# Fitting a minibinder to a rubrerythrin domain, swap by swap

How does a small protein grip a helical surface where greasy and charged side chains lie close together? Covering hydrocarbon is favorable only if the shapes match, and covering a polar group costs it the company of water. That is the problem posed by our target, a rubrerythrin diiron-binding domain-containing protein from Alkaliphilus oremlandii.

Target sequence: MYTILDLLDKFIDIEEHSYRIYDNIVKTEAVPQAIKAMASVLTREEIRHVRIYKDLKKELEGKDDLAIDFELYDTAHKIVSDFKRRMIHIKIENIDDLLKYTLNFEKDNLAMVIRIQGILVRTLEDEHTKPYVALSKLIEEEKGHIENIEKFID

The 63-residue starting binder: KYSDAELAKIFLAMYAPSMTPEDLAYMTKPVDRLEASDDDDDSDASVVEFFKAFDDWLDKYPQ

Folding the sequences together gives this model.
Amino acid sequence: MYTILDLLDKFIDIEEHSYRIYDNIVKTEAVPQAIKAMASVLTREEIRHVRIYKDLKKELEGKDDLAIDFELYDTAHKIVSDFKRRMIHIKIENIDDLLKYTLNFEKDNLAMVIRIQGILVRTLEDEHTKPYVALSKLIEEEKGHIENIEKFID
Amino acid sequence: KYSDAELAKIFLAMYAPSMTPEDLAYMTKPVDRLEASDDDDDSDASVVEFFKAFDDWLDKYPQ
Repeated sequence: MYTILDLLDKFIDIEEHSYRIYDNIVKTEAVPQAIKAMASVLTREEIRHVRIYKDLKKELEGKDDLAIDFELYDTAHKIVSDFKRRMIHIKIENIDDLLKYTLNFEKDNLAMVIRIQGILVRTLEDEHTKPYVALSKLIEEEKGHIENIEKFID
Repeated sequence: KYSDAELAKIFLAMYAPSMTPEDLAYMTKPVDRLEASDDDDDSDASVVEFFKAFDDWLDKYPQ
């Protein structure tokens, strides 16, 4: 049986993997300072996203009815698998590479967070919980980030 | 390829909805300097200043 907690673990795993990519850029002496500064900002965002997911897990611990259907889990698993497969081949050598990586990551995140929020609406009776509000803010942030980055990528 | 000014504008736009008007005004000043600059040397210093201020903002107002 798969639960929303299993999905959140996968999202945490992706965020921590992405954090390591950005952190490695920050720590590479040869990388230009502007790229290091951008990567440093992005590591902080990955940490904040992990915190949101971990807080949500804590709120859901011990609750019944967290099961998700197989089709939802399979869809999320494919998104995660495709993300990890792309990461094997990713090389970030310049600002364009970093922006394209960030855009693709935010699009995958947005799709997954929207699905989690939809499950939470049906499972939790209180839309005013801190994790639910945090997910709503994250969704709006990711939509805004995607829109703004797409204006500069052609 | 993105100029340093374009990069700063992307990051400012991404996080502007989370900033107070005072923080947004403060962050906009180095972006305006980048847009006005023709010199790569001035641009490098302004880019570092922008991301340093941004990093400081994230420490104060995590979202």

Every structure and outcome here is computed, and none has been checked by experiment. Each mutant carries swaps in the binder and is compared with the template, the best design so far. The first template, our starting binder, has no reliably predicted position on the target.

## 1. Lys1Tyr/Phe54Leu

Problem: Lys1 is in the binder's opening loop and Phe54 in helix 3, neither with known contacts. What happens if the first gains a ring and the second loses one?

Solution: The mutant is about level with the template in silico. Its placement remains uncertain, and neither swap is kept.

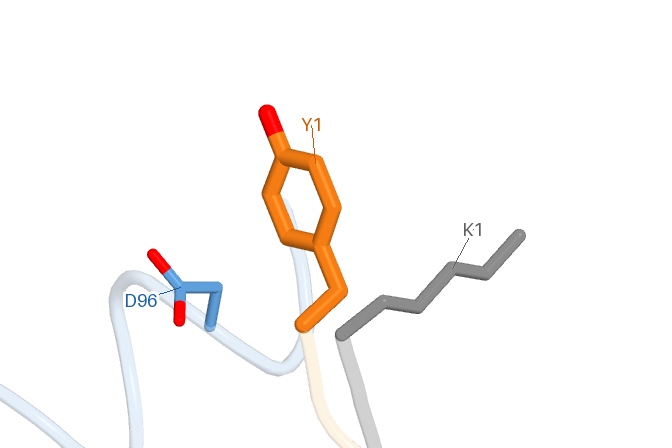
Lys1Tyr with target Asp96; in the close-ups, old side chains are gray, new ones orange and target residues blue. Only one of the repeated predictions is pictured each time, with dashes for its possible hydrogen bonds; only those that persist from model to model count as bonds in the text.

## 2. Gln63Lys

Problem: Gln63 ends the binder's closing loop and has no established partner. Does a positive charge there matter?

Solution: The prediction hardly moves. The binder still finds no definite seat, so Gln63 stays.

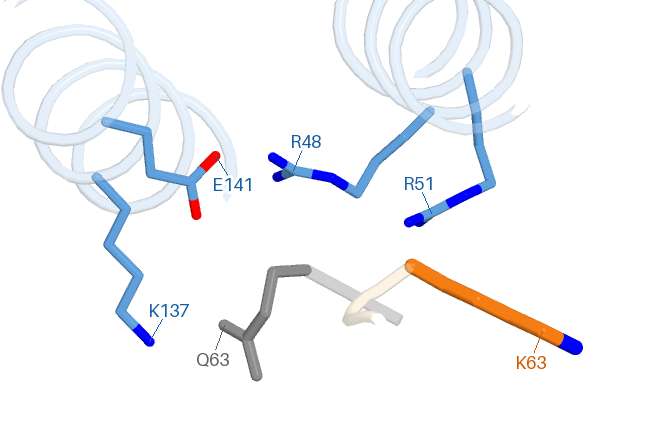
Gln63Lys with target Arg48, Arg51, Lys137 and Glu141.

## 3. Glu6Gly/Leu7Lys

Problem: These helix 1 neighbors have no assignable contacts. What comes of removing one side chain and putting a charge on the other?

Solution: This pair underperforms in silico and is dropped. There is no trustworthy pose to explain why, though glycine tends to loosen helices and lysine is a poor substitute wherever leucine would be buried.

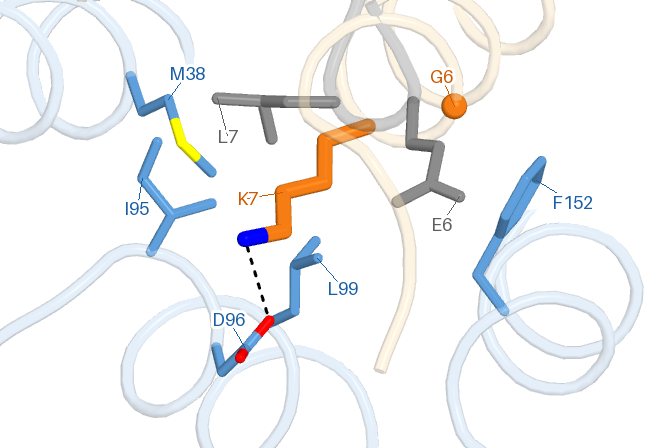
Glu6Gly/Leu7Lys with target Met38, Ile95, Asp96, Leu99 and Phe152.

## 4. Phe51Asp/Leu58Trp

Problem: Both residues are hydrophobic members of helix 3, with unknown partners. How do an acid and a bulky ring fare in their places?

Solution: The mutant underperforms the template in silico, and docking stays unresolved. Lost hydrophobic surface or added bulk could be responsible; both swaps are discarded.

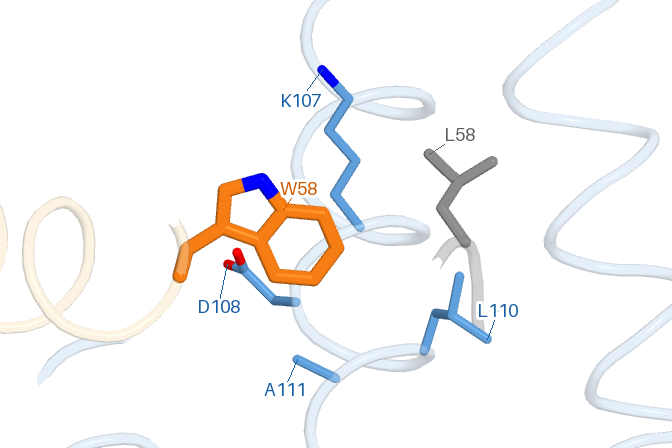
Leu58Trp with target Lys107, Asp108, Leu110 and Ala111, the old binder laid onto the new pose.

## 5. Ile10Val/Met14Trp

Problem: Ile10 and Met14 lie a turn apart on helix 1, without dependable contacts. What if one shrinks while the other grows?

Solution: The computed result is roughly a tie. Neither new side chain has a clear place on the target, and the template stands.

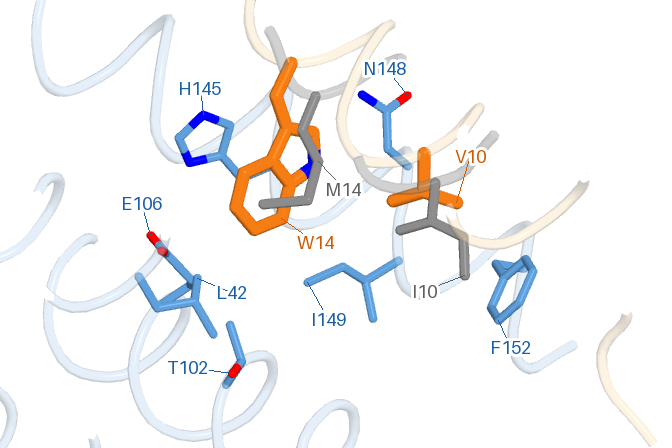
Ile10Val/Met14Trp with target Leu42, His145, Asn148, Ile149 and Phe152.

## 6. Asp59Tyr/Gln63Met

Problem: Asp59 in helix 3 and Gln63 at the tail are polar, with no defined partners. Does a greasier end change anything?

Solution: Very little changes in silico. The binding arrangement is still in doubt, and both swaps are set aside.

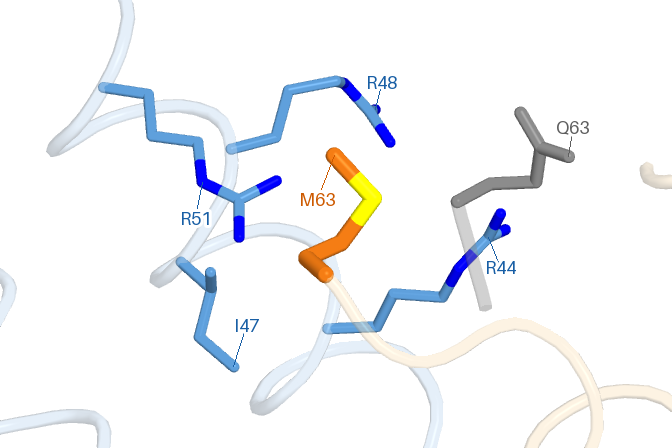
Gln63Met with target Arg44, Ile47, Arg48 and Arg51, the old binder laid onto the new pose.

## 7. Leu58Ile/Pro62Leu

Problem: Neither Leu58 in helix 3 nor Pro62 in the closing loop has known contacts. What do an isomer at 58 and a freer backbone at 62 bring?

Solution: Mutant and template come out about even in silico. No convincing pose emerges, and nothing carries forward.

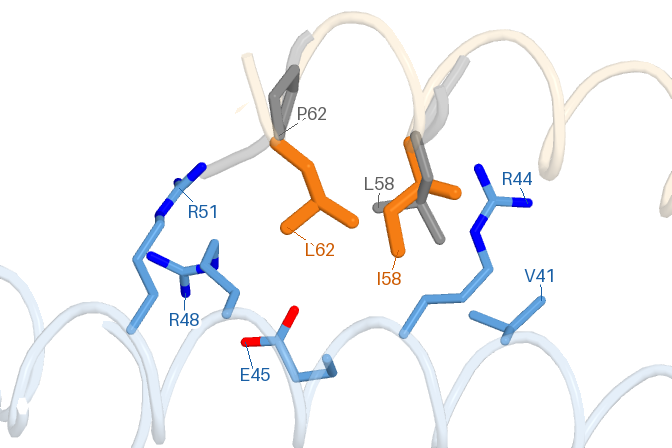
Leu58Ile/Pro62Leu with target Val41, Arg44, Glu45, Arg48 and Arg51.

## 8. Tyr2Ile

Problem: Tyr2, in the opening loop, has no identifiable partner. How does a smaller, purely hydrocarbon side chain compare?

Solution: It makes no real difference in silico. Trimming the ring to isoleucine does not settle the binder, so Tyr2 remains.

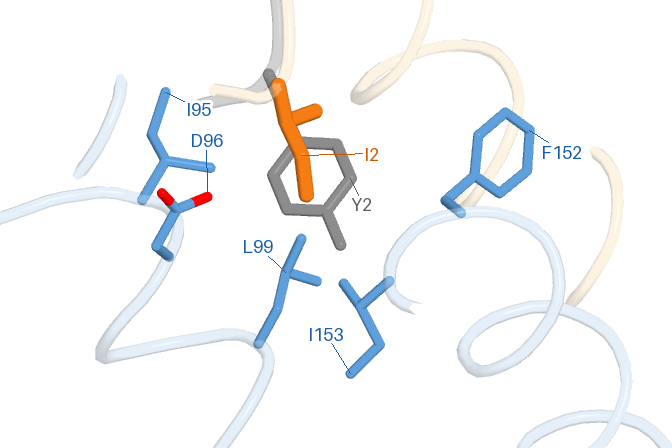
Tyr2Ile with target Ile95, Asp96, Leu99, Phe152 and Ile153.

## 9. Tyr2Thr/Leu58Met

Problem: Tyr2 and Leu58 lie near opposite ends of the chain, still without assigned contacts. What about a small alcohol at 2 and a flexible thioether at 58?

Solution: The mutant outperforms in silico and becomes the template, now with a defined pose. Thr2 rests against target Ile95 and Leu99 and hydrogen-bonds to Asp96, including through backbone. Met58 leans on target Arg44.

Threonine branches like isoleucine but carries a hydroxyl, which may suit a greasy patch bordered by an acid. Because the swaps arrive together, neither can claim the gain alone.

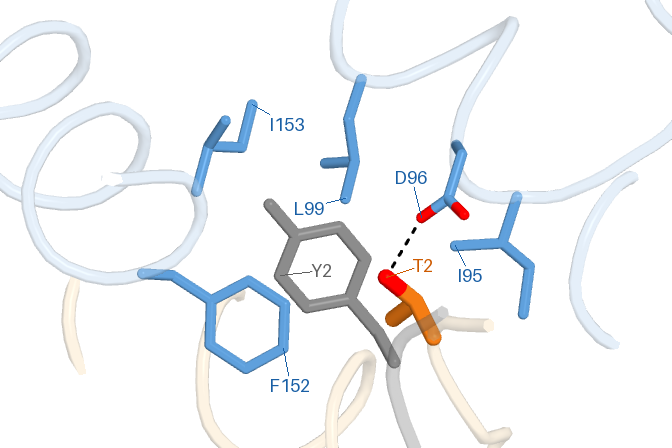
Tyr2Thr with target Ile95, Asp96, Leu99, Phe152 and Ile153.

## 10. Tyr15Gln

Problem: Tyr15, on helix 1, touches target Val41, Glu45 and His145, and hydrogen-bonds to Glu45. Can glutamine, also a hydrogen-bond donor, do that job?

Solution: Gln15 underperforms in silico, and the pose becomes unreliable. Tyrosine stays, probably because its ring both covers surface and holds the hydroxyl in position, which a flexible amide would struggle to imitate.

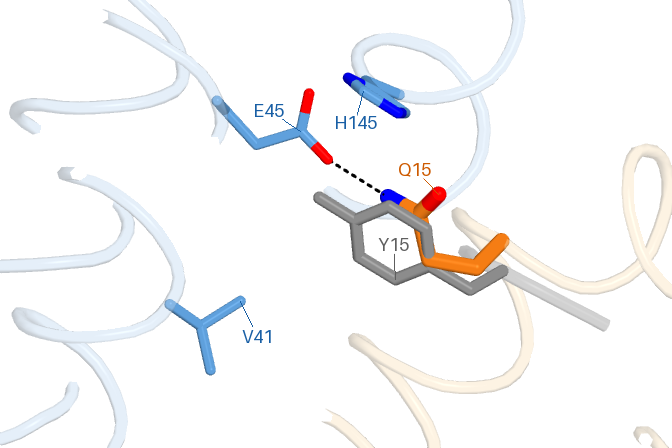
Tyr15Gln with target Val41, Glu45 and His145.

## 11. Pro62Leu

Problem: In the present template, Pro62 only grazes target Arg48. What does leucine's longer reach do?

Solution: The result is a near draw in silico, so proline stays. Leu62 lies against target Arg44 and Arg48, and binder Ala13 gains a backbone hydrogen bond to target Asn148. Extra contact with mobile arginines may simply be worth little.

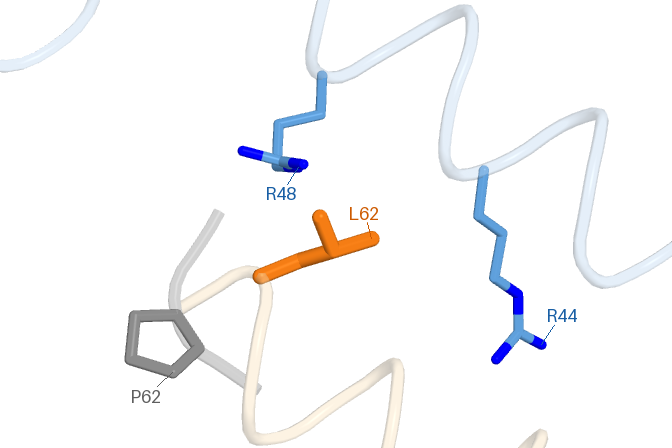
Pro62Leu with target Arg44 and Arg48.

## 12. Glu6Leu

Problem: Glu6, on helix 1, sits against target Phe152. How does a hydrophobic residue fare beside that ring?

Solution: The swap underperforms in silico and is rejected, with the binder's placement uncertain again. The contacts offer no explanation. Perhaps glutamate's stem touches the ring while its charge stays in water or steadies the helix, a dual role that neither leucine nor the earlier glycine could fill.

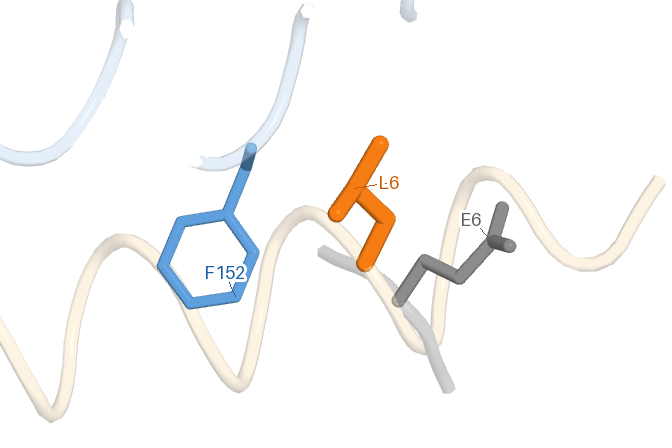
Glu6Leu with target Phe152.

## 13. Phe11Met

Problem: Phe11, on helix 1, presses against target Met38 and Val41. What happens when its rigid ring becomes a flexible chain?

Solution: This mutant outperforms by a wide margin in silico and is the new template. Met11 keeps target Met38 and trades Val41 for Ala37. Elsewhere, binder Met14 reaches target Met38, Met58 reaches Ser40, and Ala13 makes a backbone hydrogen bond to Asn148. Binder Asp55 loses its salt bridge to target Arg44.

The slimmer side chain likely lets both helices settle more snugly, which would explain changes so far from the swap.

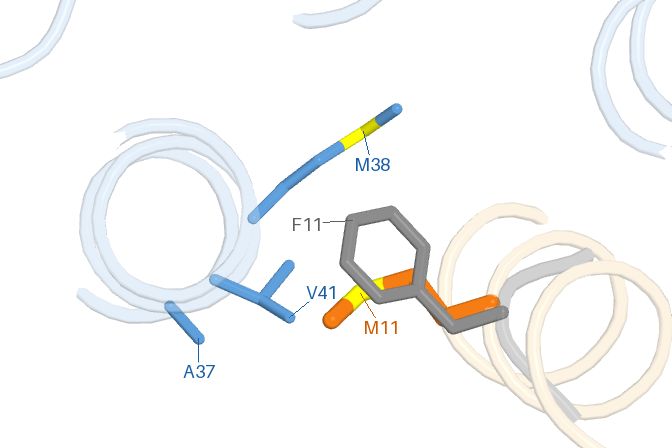
Phe11Met with target Ala37, Met38 and Val41.

## 14. Met58Leu/Asp59Ile

Problem: On helix 3, Met58 touches target Ser40, Val41 and Arg44, with a backbone hydrogen bond to Arg44. Asp59 forms a salt bridge with that same arginine. What follows from restoring leucine and replacing the acid with hydrocarbon?

Solution: The pair outperforms in silico, and both swaps join the template. Leu58 keeps methionine's contacts, Ile59 merely brushes Arg44, and binder Ile10 loses touch with target Leu99.

These contacts do not explain the gain, and the credit cannot be split. They do suggest that the salt bridge is dispensable and that position 58 does not require methionine.

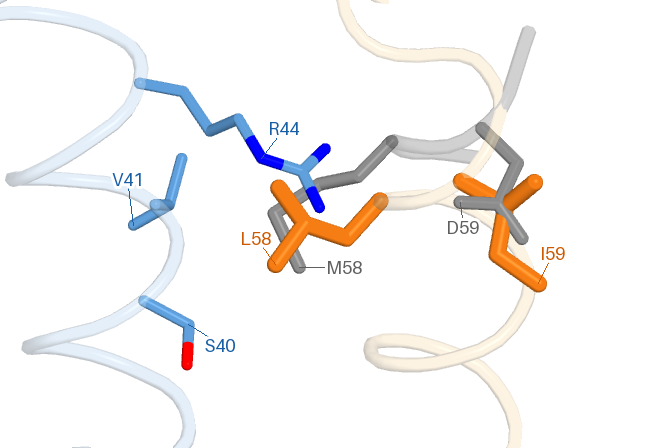
Met58Leu/Asp59Ile with target Ser40, Val41 and Arg44.

## 15. Val47Phe/Phe54Leu

Problem: Val47 has no lasting contact with the target, while Phe54 covers target Val41. What if helix 3 carries its ring at 47 instead of 54?

Solution: The mutant underperforms badly in silico and is discarded. Phe47 meets target Gln33, Ala34 and Ala37, and Leu54 still touches Val41. Binder Phe51 gains contact with Val41, while Ile59 and an Asp55 salt bridge engage Arg44.

Helix 1, however, loses ground: Asp4 leaves target Ala34, Met11 leaves Ala37, and Ala13 no longer rests against Asn148. The new ring may pry that helix away, though the smaller residue at 54 could also contribute.

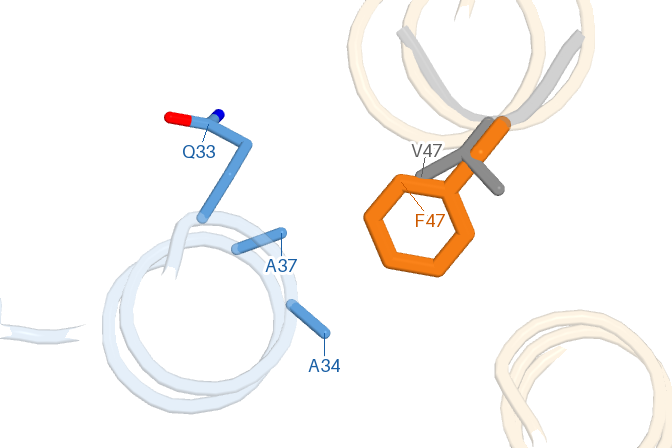
Val47Phe with target Gln33, Ala34 and Ala37, the old binder laid onto the new pose.

## 16. Phe51Leu

Problem: Phe51, on helix 3, spans target Gln33, Ala34 and Ala37. Does this patch need an aromatic ring?

Solution: Leucine roughly matches the template in silico and is not adopted. It keeps Gln33 and Ala34 but loses Ala37, while binder Ile10 regains target Leu99. Hydrophobic cover may be enough here, consistent with the setback when aspartate was tried alongside Trp58.

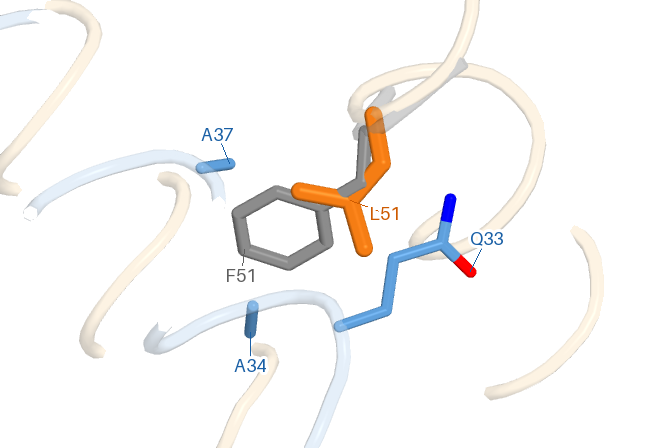
Phe51Leu with target Gln33, Ala34 and Ala37.

## 17. Met11Phe

Problem: Met11 nestles against target Ala37 and Met38. With positions 58 and 59 now changed, how does the original phenylalanine fare?

Solution: It underperforms sharply in silico, and the pose can no longer be trusted. Methionine stays. Tested in both directions, this position appears to prefer a slender, adaptable chain to a broad ring.

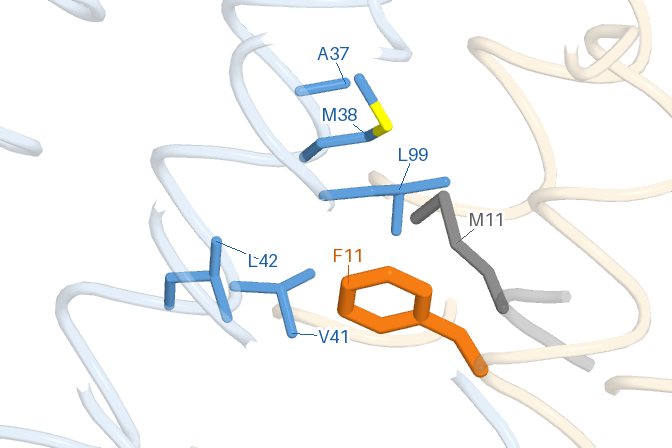
Met11Phe with target Ala37, Met38, Val41, Leu42 and Leu99.

## What this target wants

The best design is mutant 14, which carries Tyr2Thr/Phe11Met/Asp59Ile, with position 58 back to leucine. It far outperforms the start in silico, and its interface is predicted with confidence.

Final sequence: KTSDAELAKIMLAMYAPSMTPEDLAYMTKPVDRLEASDDDDDSDASVVEFFKAFDDWLIKYPQ

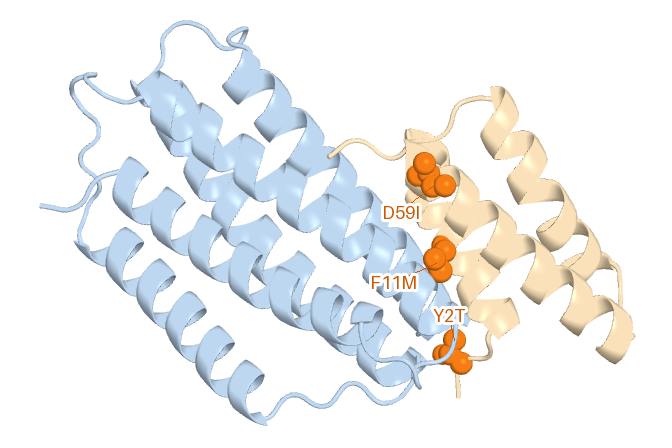
The final complex, with the target pale blue, the binder pale orange and side chains that differ from the start as orange spheres.

The predictions favor an interface built on helices 1 and 3 and the loops at either end. The clearest preferences are on helix 1: flexible Met11 against target Ala37 and Met38, and Tyr15 lying across Val41 and His145 while hydrogen-bonding to Glu45. Beside target Phe152, glutamate is preferred to leucine at binder position 6.

Binder Leu7, Ile10 and Met14 extend the hydrophobic face over target Ile95, Phe152 and Ile149, respectively, though none was tested alone. Small, polar Thr2 suits the edge at target Asp96, with the caveat that it arrived with a second swap.

On helix 3, the models accept phenylalanine or leucine at 51 over target Gln33 and Ala34, with Phe54 on Val41 and leucine or methionine at 58 along Ser40, Val41 and Arg44. Binder Tyr61, never varied, adds another hydrogen bond to target Glu45.

The predictions argue against phenylalanine at 11, glutamine at 15, and the pairs Glu6Gly/Leu7Lys, Phe51Asp/Leu58Trp and Val47Phe/Phe54Leu. They also show little reward for chasing the target's arginines with salt bridges or extra contact, and favor instead a close fit around Ala37, Met38 and Val41.